Interviewer: What surface of the target does this minibinder cover?

Designer: A mostly helical patch on the phosphocarrier protein HPr, where leucine and methionine side chains lie among polar groups and adjoining loops. Every structure and binding effect we discuss is predicted, not measured.

Interviewer: The target sequence is: MISYKYVVSDKQGLHATNAMSLCRAASDYESSITLKGERKSADCKNVLALMSLGARQGECLELLVEGPDEDQAAGFLQGLMRTIL

The 72-residue binder starts as: SNHAGGSAAAGLSPAQIRSLMRELRRAYEKYVPEFSAEELVDILRQVRSDFPNASEEDMQRLARIVRAKKNQ

Predicted starting complex, target first:
């Protein structure tokens, strides 16, 4: 299992556009992929769950990746989060 | 850096917004059982705030799914 912590830098936070980009990327991997916020967690393969996190700029999120392709998934998703979030 | 004059949809074309709304509708159809009707309404409000240019038709299609859930 790989854990990665990231502080949201986007001024609008986690919203529909970046949530969909994240969801689409996560859905390409077999691993279980979870994004933990301060109050609840979201399956990254469920865009509604991601949007309901309500993550804002400055909030710290934890990406949890566990599965057969966890290295590839975590590496790509970490880079994606730094780019779009 | 940009001031907050732009929404999250800044730079999105109408076609991109329609595609996003279609993906949201598919997610609503798929994941409705995992959410309360109020949670689904809150997501709609977030979408309206993030994408003020989303069509009323697309927003009403999502609202219809919430209404169907309330009737189950």
């Amino acid at each position: 299992m790989i854990s990665y912590k990231y502080v949201v830098s986007d001024k609008q936070g986690l919203h529909a556009t970046n949530a969909m980009s994240l969801c689409r990327a996560a859905s390409d991997y077999e691993s279980s992929i979870t994004l933990k916020g301060e109050r609840k967690s979201a399956d990254c393969k469920n865009v509604l769950a991601l949007m309901s996190l309500g993550a804002r700029q400055g909030e710290c999120l934890e990406l949890l990746v566990e599965g057969p392709d966890e290295d590839q998934a975590a590496g790509f998703l970490q880079g994606l989060m730094r780019t779009i979030l | 850096s940009n001031h907050a004059g732009g929404s999250a949809a800044a730079g999105l074309s109408p076609a991109q917004i329609r595609s996003l709304m279609r993906e949201l509708r598919r997610a609503y159809e798929k994941y409705v059982p995992e959410f309360s009707a109020e949670e689904l309404v809150d997501i709609l409000r977030q979408v309206r705030s993030d994408f003020p240019n989303a069509s009323e038709e697309d927003m009403q299609r999502l609202a219809r799914i919430v209404r169907a859930k309330k009737n189950q």

The first trial changes binder alanine 27 to isoleucine and tyrosine 31 to phenylalanine. What happens?

Designer: It ranks far worse. In the binder's first helix, Ala27 originally rests against target Leu48, while Tyr31 hydrogen-bonds to the backbone of target Lys45. The variant has no reliable placement. Crowding or the missing hydroxyl could be responsible.

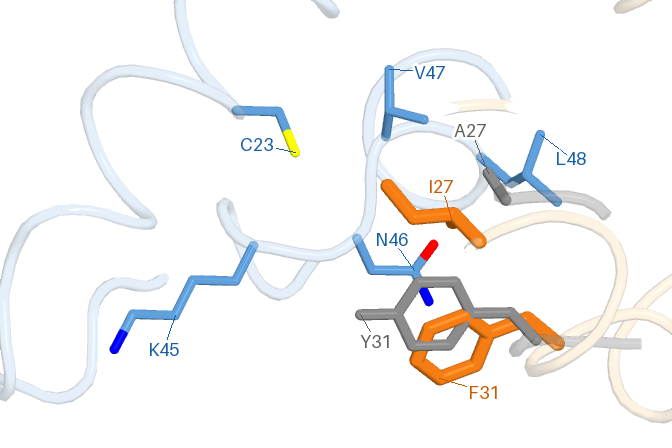
Alanine 27 to isoleucine and tyrosine 31 to phenylalanine near target Lys45, Asn46 and Leu48, with old side chains gray, new ones orange and target residues blue. In every panel, a dashed line is a polar contact in that particular model; only those that persist from model to model count as bonds in the text.

Interviewer: What about isoleucine 43 to valine with aspartate 50 to proline?

Designer: Predicted binding is much weaker, with no dependable pose. In the second helix, Ile43 covers target Leu48 and Met51, and Asp50 meets target His15. Valine has less reach, and proline may distort the helix.

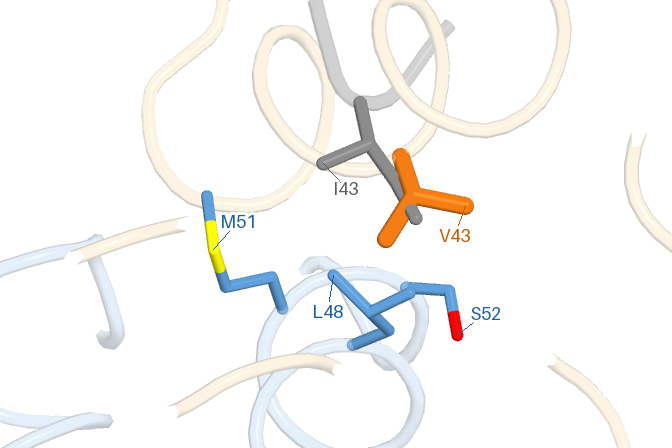
Isoleucine 43 to valine, overlaid on the earlier pose, beside target Leu48, Met51 and Ser52.

Interviewer: And leucine 20 to glutamine with glutamine 46 to arginine?

Designer: That ranks better and becomes the working design. Binder Gln20, in the first helix, lies against target Met20 as leucine did. In the second helix, Arg46 gives up glutamine's hydrogen bond to the target's Met51 backbone and only grazes Met51 and Gly54. These contacts don't explain the gain.

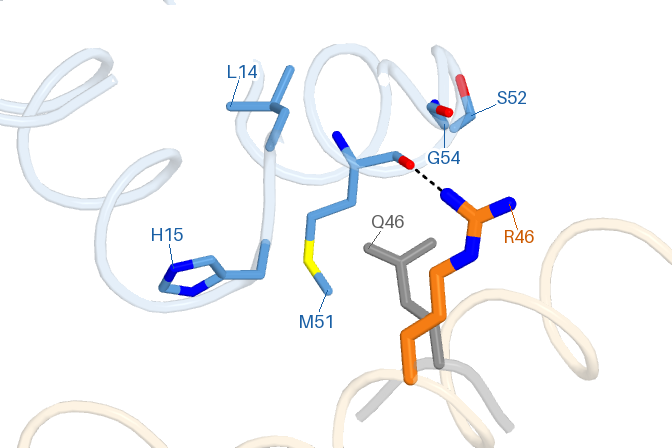
Glutamine 46 to arginine near target Leu14, Met51 and Gly54.

Interviewer: From there, phenylalanine 35 to glutamine and arginine 46 to phenylalanine?

Designer: The pair is expected to hurt badly, and no clear pose emerges. Phe35, in a binder loop, covers target Leu48 and Ala49. Polar glutamine may suit that greasy spot poorly, though replacing arginine could also matter.

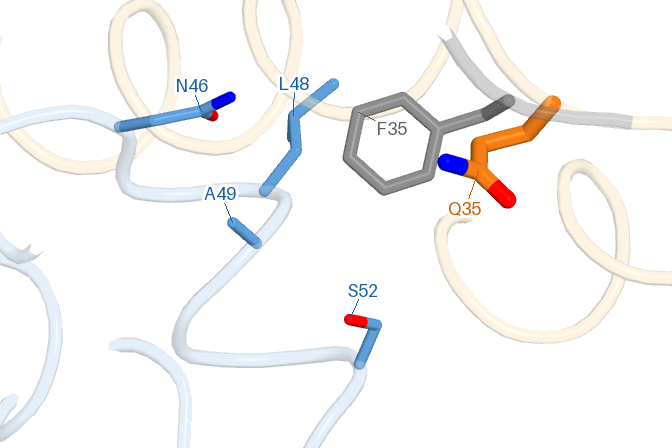
Phenylalanine 35 to glutamine, overlaid on the earlier pose, near target Asn46, Leu48 and Ala49.

Interviewer: How about glutamine 20 to isoleucine, glutamate 23 to tryptophan and aspartate 50 to phenylalanine?

Designer: They come out far behind in the prediction, without a trustworthy placement. Binder Glu23 forms a salt bridge with target Arg24, and Asp50 hydrogen-bonds to the target's Ala16 backbone. Aromatic rings probably cannot stand in for those carboxylates.

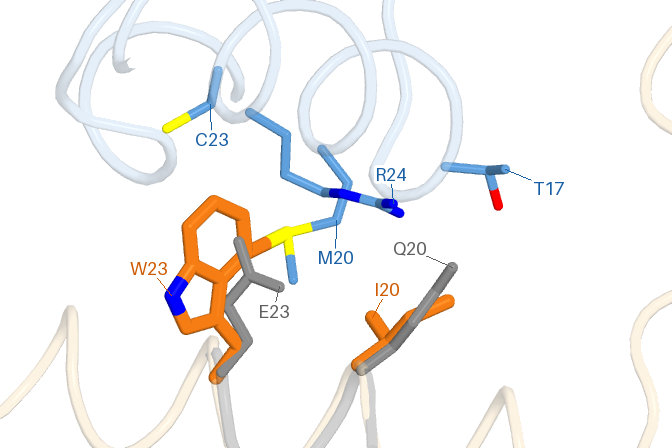
Glutamate 23 to tryptophan and glutamine 20 to isoleucine near target Thr17, Met20 and Arg24.

Interviewer: What of glutamine 20 to leucine, phenylalanine 35 to tryptophan and glutamate 39 to tryptophan?

Designer: This trial ranks far worse, and its pose is uncertain. Leucine restores the starting residue beside target Met20. Tryptophan may be too bulky against target Leu48 and Ala49, and replacing binder Glu39 removes a salt bridge to target Lys40.

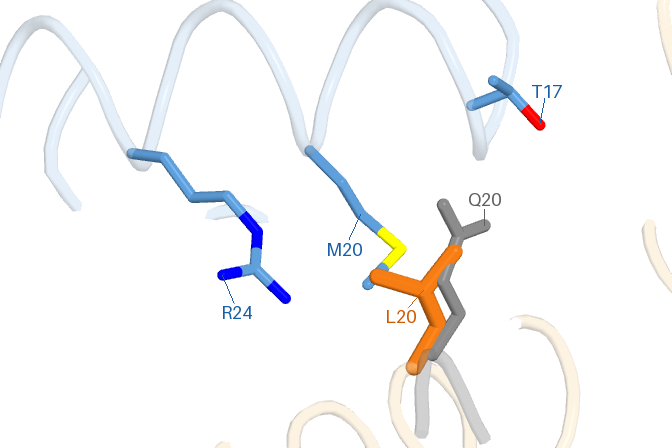
Glutamine 20 to leucine, overlaid on the earlier pose, beside target Thr17, Met20 and Arg24.

Interviewer: Phenylalanine 35 to leucine, isoleucine 43 to valine and arginine 46 to lysine?

Designer: A much poorer predicted binder. Leu35 keeps target Leu48 but loses Ala49, Val43 loses target Leu48, and Lys46 settles against target Met51. Each substitution is conservative, but together they seem to thin the hydrophobic cover.

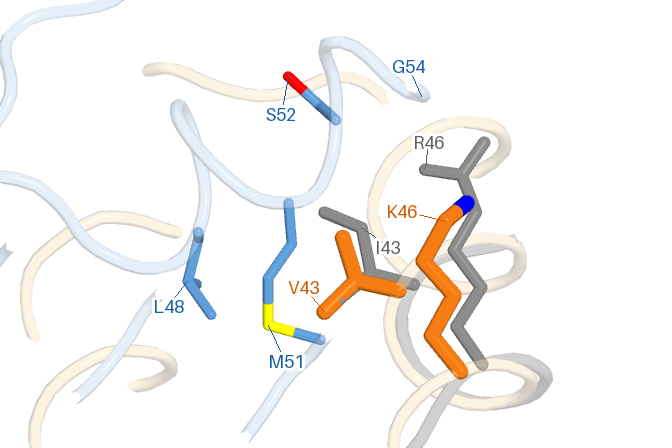
Isoleucine 43 to valine and arginine 46 to lysine near target Leu48, Met51 and Ser52.

Interviewer: How does isoleucine 43 to leucine fare with isoleucine 65 to valine?

Designer: It ranks worse. Leu43 holds target Leu48 and Met51 but drops Ser52. Position 65, in the binder's third helix, has no stable target contact either way. Binder Ala27 also loses target Leu48, and Glu39 its salt bridge, suggesting subtle repacking.

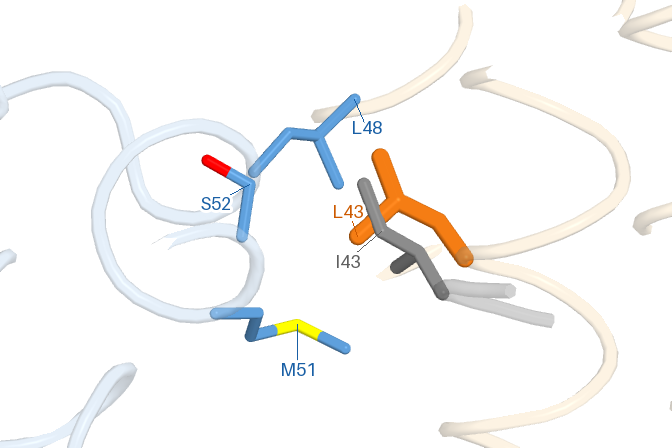
Isoleucine 43 to leucine beside target Leu48, Met51 and Ser52.

Interviewer: And leucine 12 to threonine, tyrosine 28 to leucine and arginine 46 to serine?

Designer: Predicted binding is far weaker. Binder loop position 12 loses its faint contact with target Thr17, Leu28 still meets target Leu48, and Ser46 only brushes target Ala16 and Met51. The binder shifts, and a new hydrogen bond from its Asp50 to target His15 apparently cannot compensate.

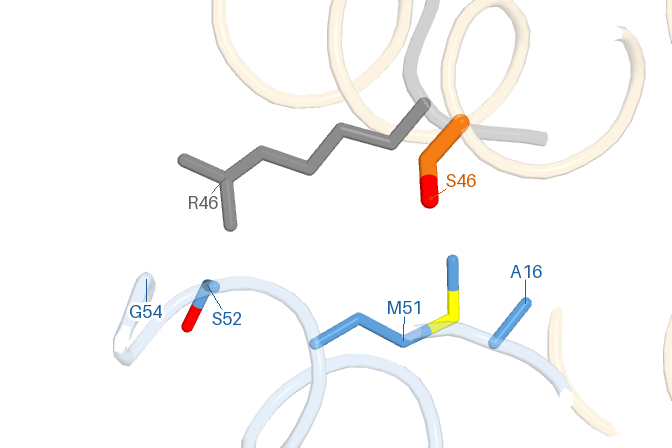
Arginine 46 to serine near target Ala16, Met51 and Gly54.

Interviewer: What follows from leucine 24 to alanine with glutamate 34 to glycine?

Designer: They are expected to hurt greatly, leaving no convincing pose. Binder Leu24 sits against target Met20, while Glu34 skims target Asn46. Alanine may leave a gap, and flexible glycine could loosen the end of the first helix.

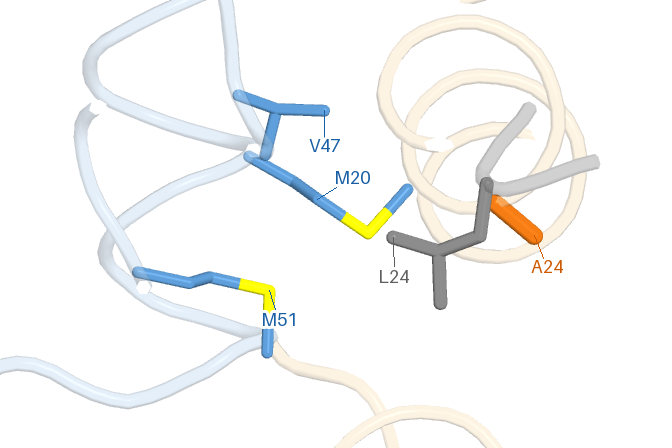
Leucine 24 to alanine, overlaid on the earlier pose, near target Met20, Val47 and Met51.

Interviewer: Glutamate 23 to valine and glutamate 34 to histidine?

Designer: That falls far behind in the prediction. Val23 still touches target Met20 but cannot pair with target Arg24, and His34 finds no steady partner. The lost salt bridge is a plausible cause, though it isn't isolated.

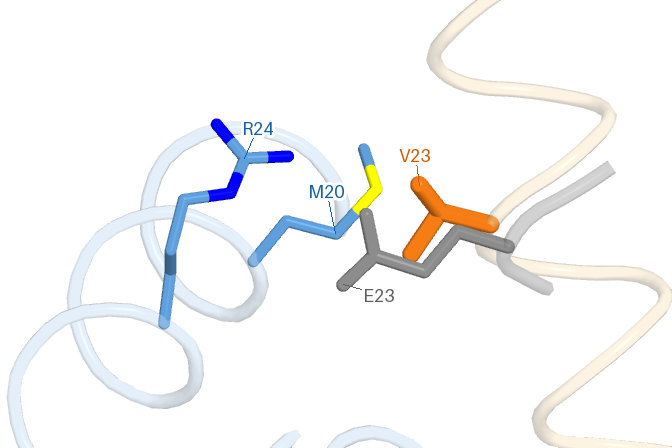
Glutamate 23 to valine beside target Met20 and Arg24.

Interviewer: What about tyrosine 28 to phenylalanine with isoleucine 43 to alanine?

Designer: It ranks far worse and cannot be placed reliably. Both original residues contact target Leu48. Phenylalanine preserves the ring, whereas alanine removes most of a side chain that also reaches target Met51 and Ser52, so I suspect lost packing there.

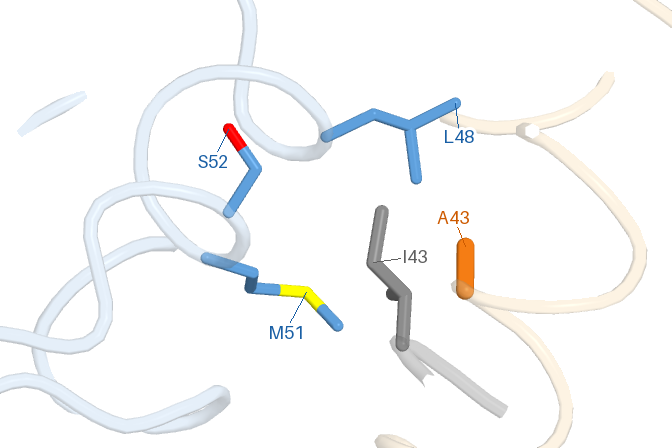
Isoleucine 43 to alanine beside target Leu48, Met51 and Ser52.

Interviewer: And isoleucine 43 to leucine with aspartate 50 to glutamate?

Designer: Predicted binding is stronger, and both join the working design. Where Asp50 engaged only target Ala16, Glu50 also hydrogen-bonds to target His15 and Thr17, including the latter's backbone. Its extra methylene seems to bring the charge closer to the start of a target helix, where backbone amides welcome a carboxylate. Leu43 again drops target Ser52, and binder Glu39 loses its salt bridge. Since leucine earlier appeared in a losing pair, glutamate is the likelier contributor.

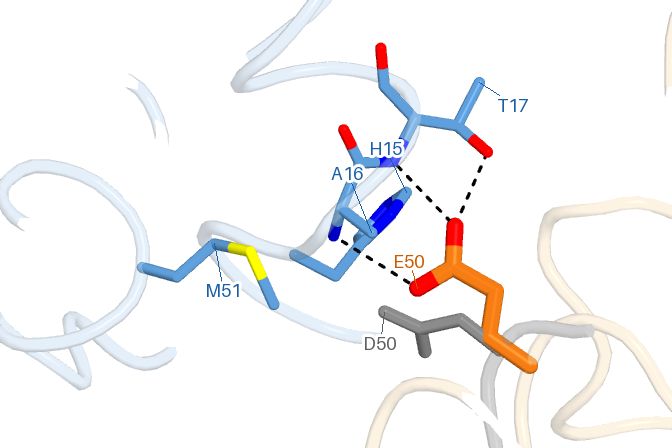
Aspartate 50 to glutamate near target His15, Ala16 and Thr17.

Interviewer: Next, glutamate 23 to leucine, leucine 40 to isoleucine and leucine 43 to phenylalanine?

Designer: The result is a much poorer predicted binder, with no settled pose. Leu23 cannot form the salt bridge to target Arg24. Binder Leu40 lightly touches target Leu48, and Leu43 fits against target Leu48 and Met51, so altered branching and a large ring might crowd that area.

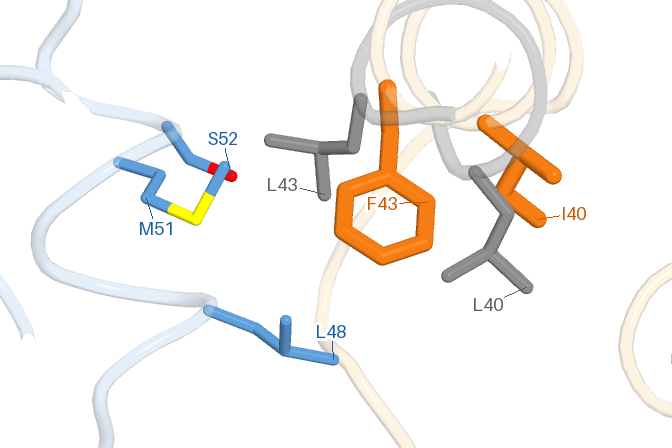
Leucine 43 to phenylalanine and leucine 40 to isoleucine, overlaid on the earlier pose, near target Leu48 and Met51.

Interviewer: Serine 19 to alanine, tyrosine 28 to phenylalanine and phenylalanine 35 to tyrosine?

Designer: These come out ahead in the prediction and are carried forward. Binder position 19 has no steady target contact before or after, and Phe28 keeps target Leu48. Tyr35 also stays on Leu48 while adding hydrogen bonds to target Asn46 and the Ala49 backbone, though binder Glu34 loses its own bond to Asn46. The hydroxyl plausibly suits this polar rim, but the three substitutions share the credit.

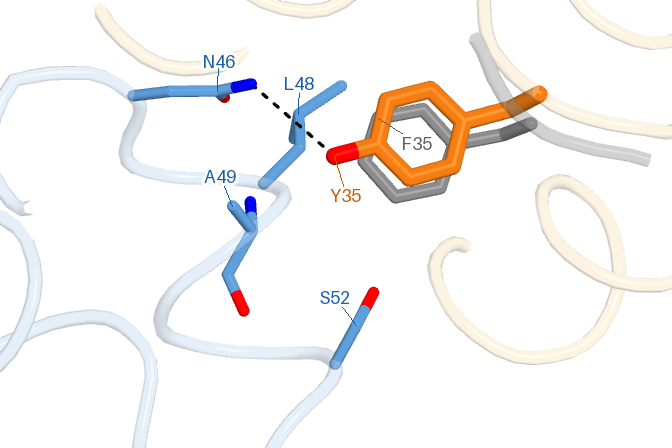
Phenylalanine 35 to tyrosine near target Asn46, Leu48 and Ala49.

Interviewer: How about serine 7 to proline and tyrosine 31 to glutamate?

Designer: That ranks far worse. Pro7, in a binder loop, newly grazes target Gln12. Glu31 trades tyrosine's bond to the target's Lys45 backbone for bonds to the backbone of Val47, Leu48 and Ala49. Binder Glu50 regains bonds to target His15 and Thr17 that the working design now lacks, while Arg46 loses one to the target's Leu14 backbone. Burying a charge beside target Leu48 may cost more than the added bonds repay.

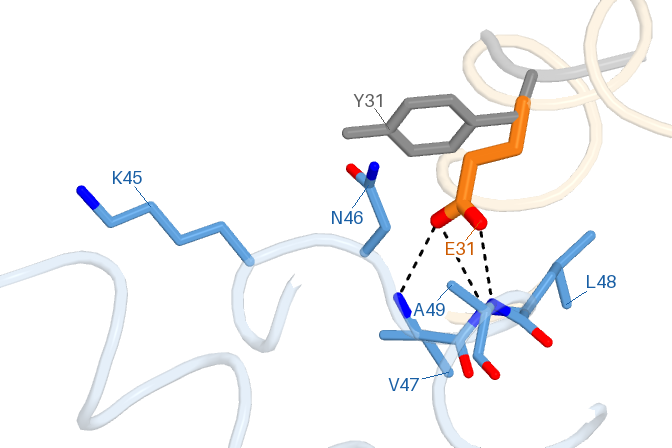
Tyrosine 31 to glutamate near target Lys45, Asn46, Val47, Leu48 and Ala49.

Interviewer: Which design is best overall?

Designer: The working design with Ala19, Gln20, Phe28, Tyr35, Leu43, Arg46 and Glu50. It ranks far better than the start, and its interface is predicted with confidence.

Its sequence is: SNHAGGSAAAGLSPAQIRAQMRELRRAFEKYVPEYSAEELVDLLRRVRSEFPNASEEDMQRLARIVRAKKNQ

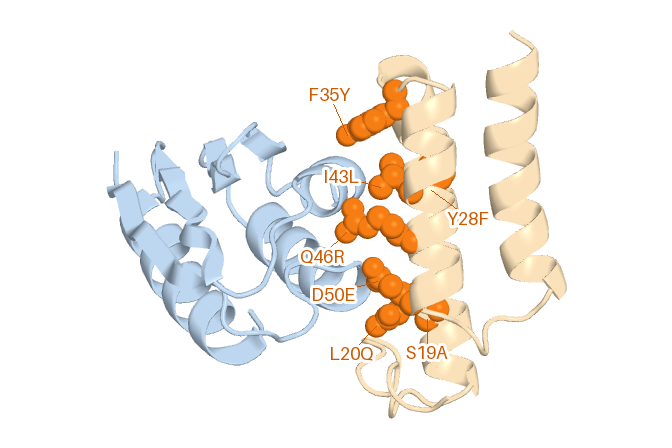
The whole final complex, target pale blue and binder pale orange, with side chains that differ from the start as orange spheres.

Interviewer: So what does this target want from a binder?

Designer: The predictions favor a fitted hydrophobic center: binder Ala27, Phe28, Tyr35 and Leu43 around target Leu48, with Leu43 also on target Met51 and Leu24 on target Met20.

Around it, they favor well-placed polar partners. Binder Glu23 pairs with target Arg24, Gln20 bonds to target Thr17, and Glu50 reaches the target's Ala16 backbone. Tyr31 and Tyr35 offer hydrogen bonds around target Lys45 and Asn46, while Arg46 reaches the backbone of target Leu14 and Met51.

Judging from combined substitutions, they discourage shrinking binder positions 24 or 43, putting a ring at 43, removing the charge at 23 or 50, and replacing Tyr31. Extra hydrogen bonds alone do not ensure stronger predicted binding.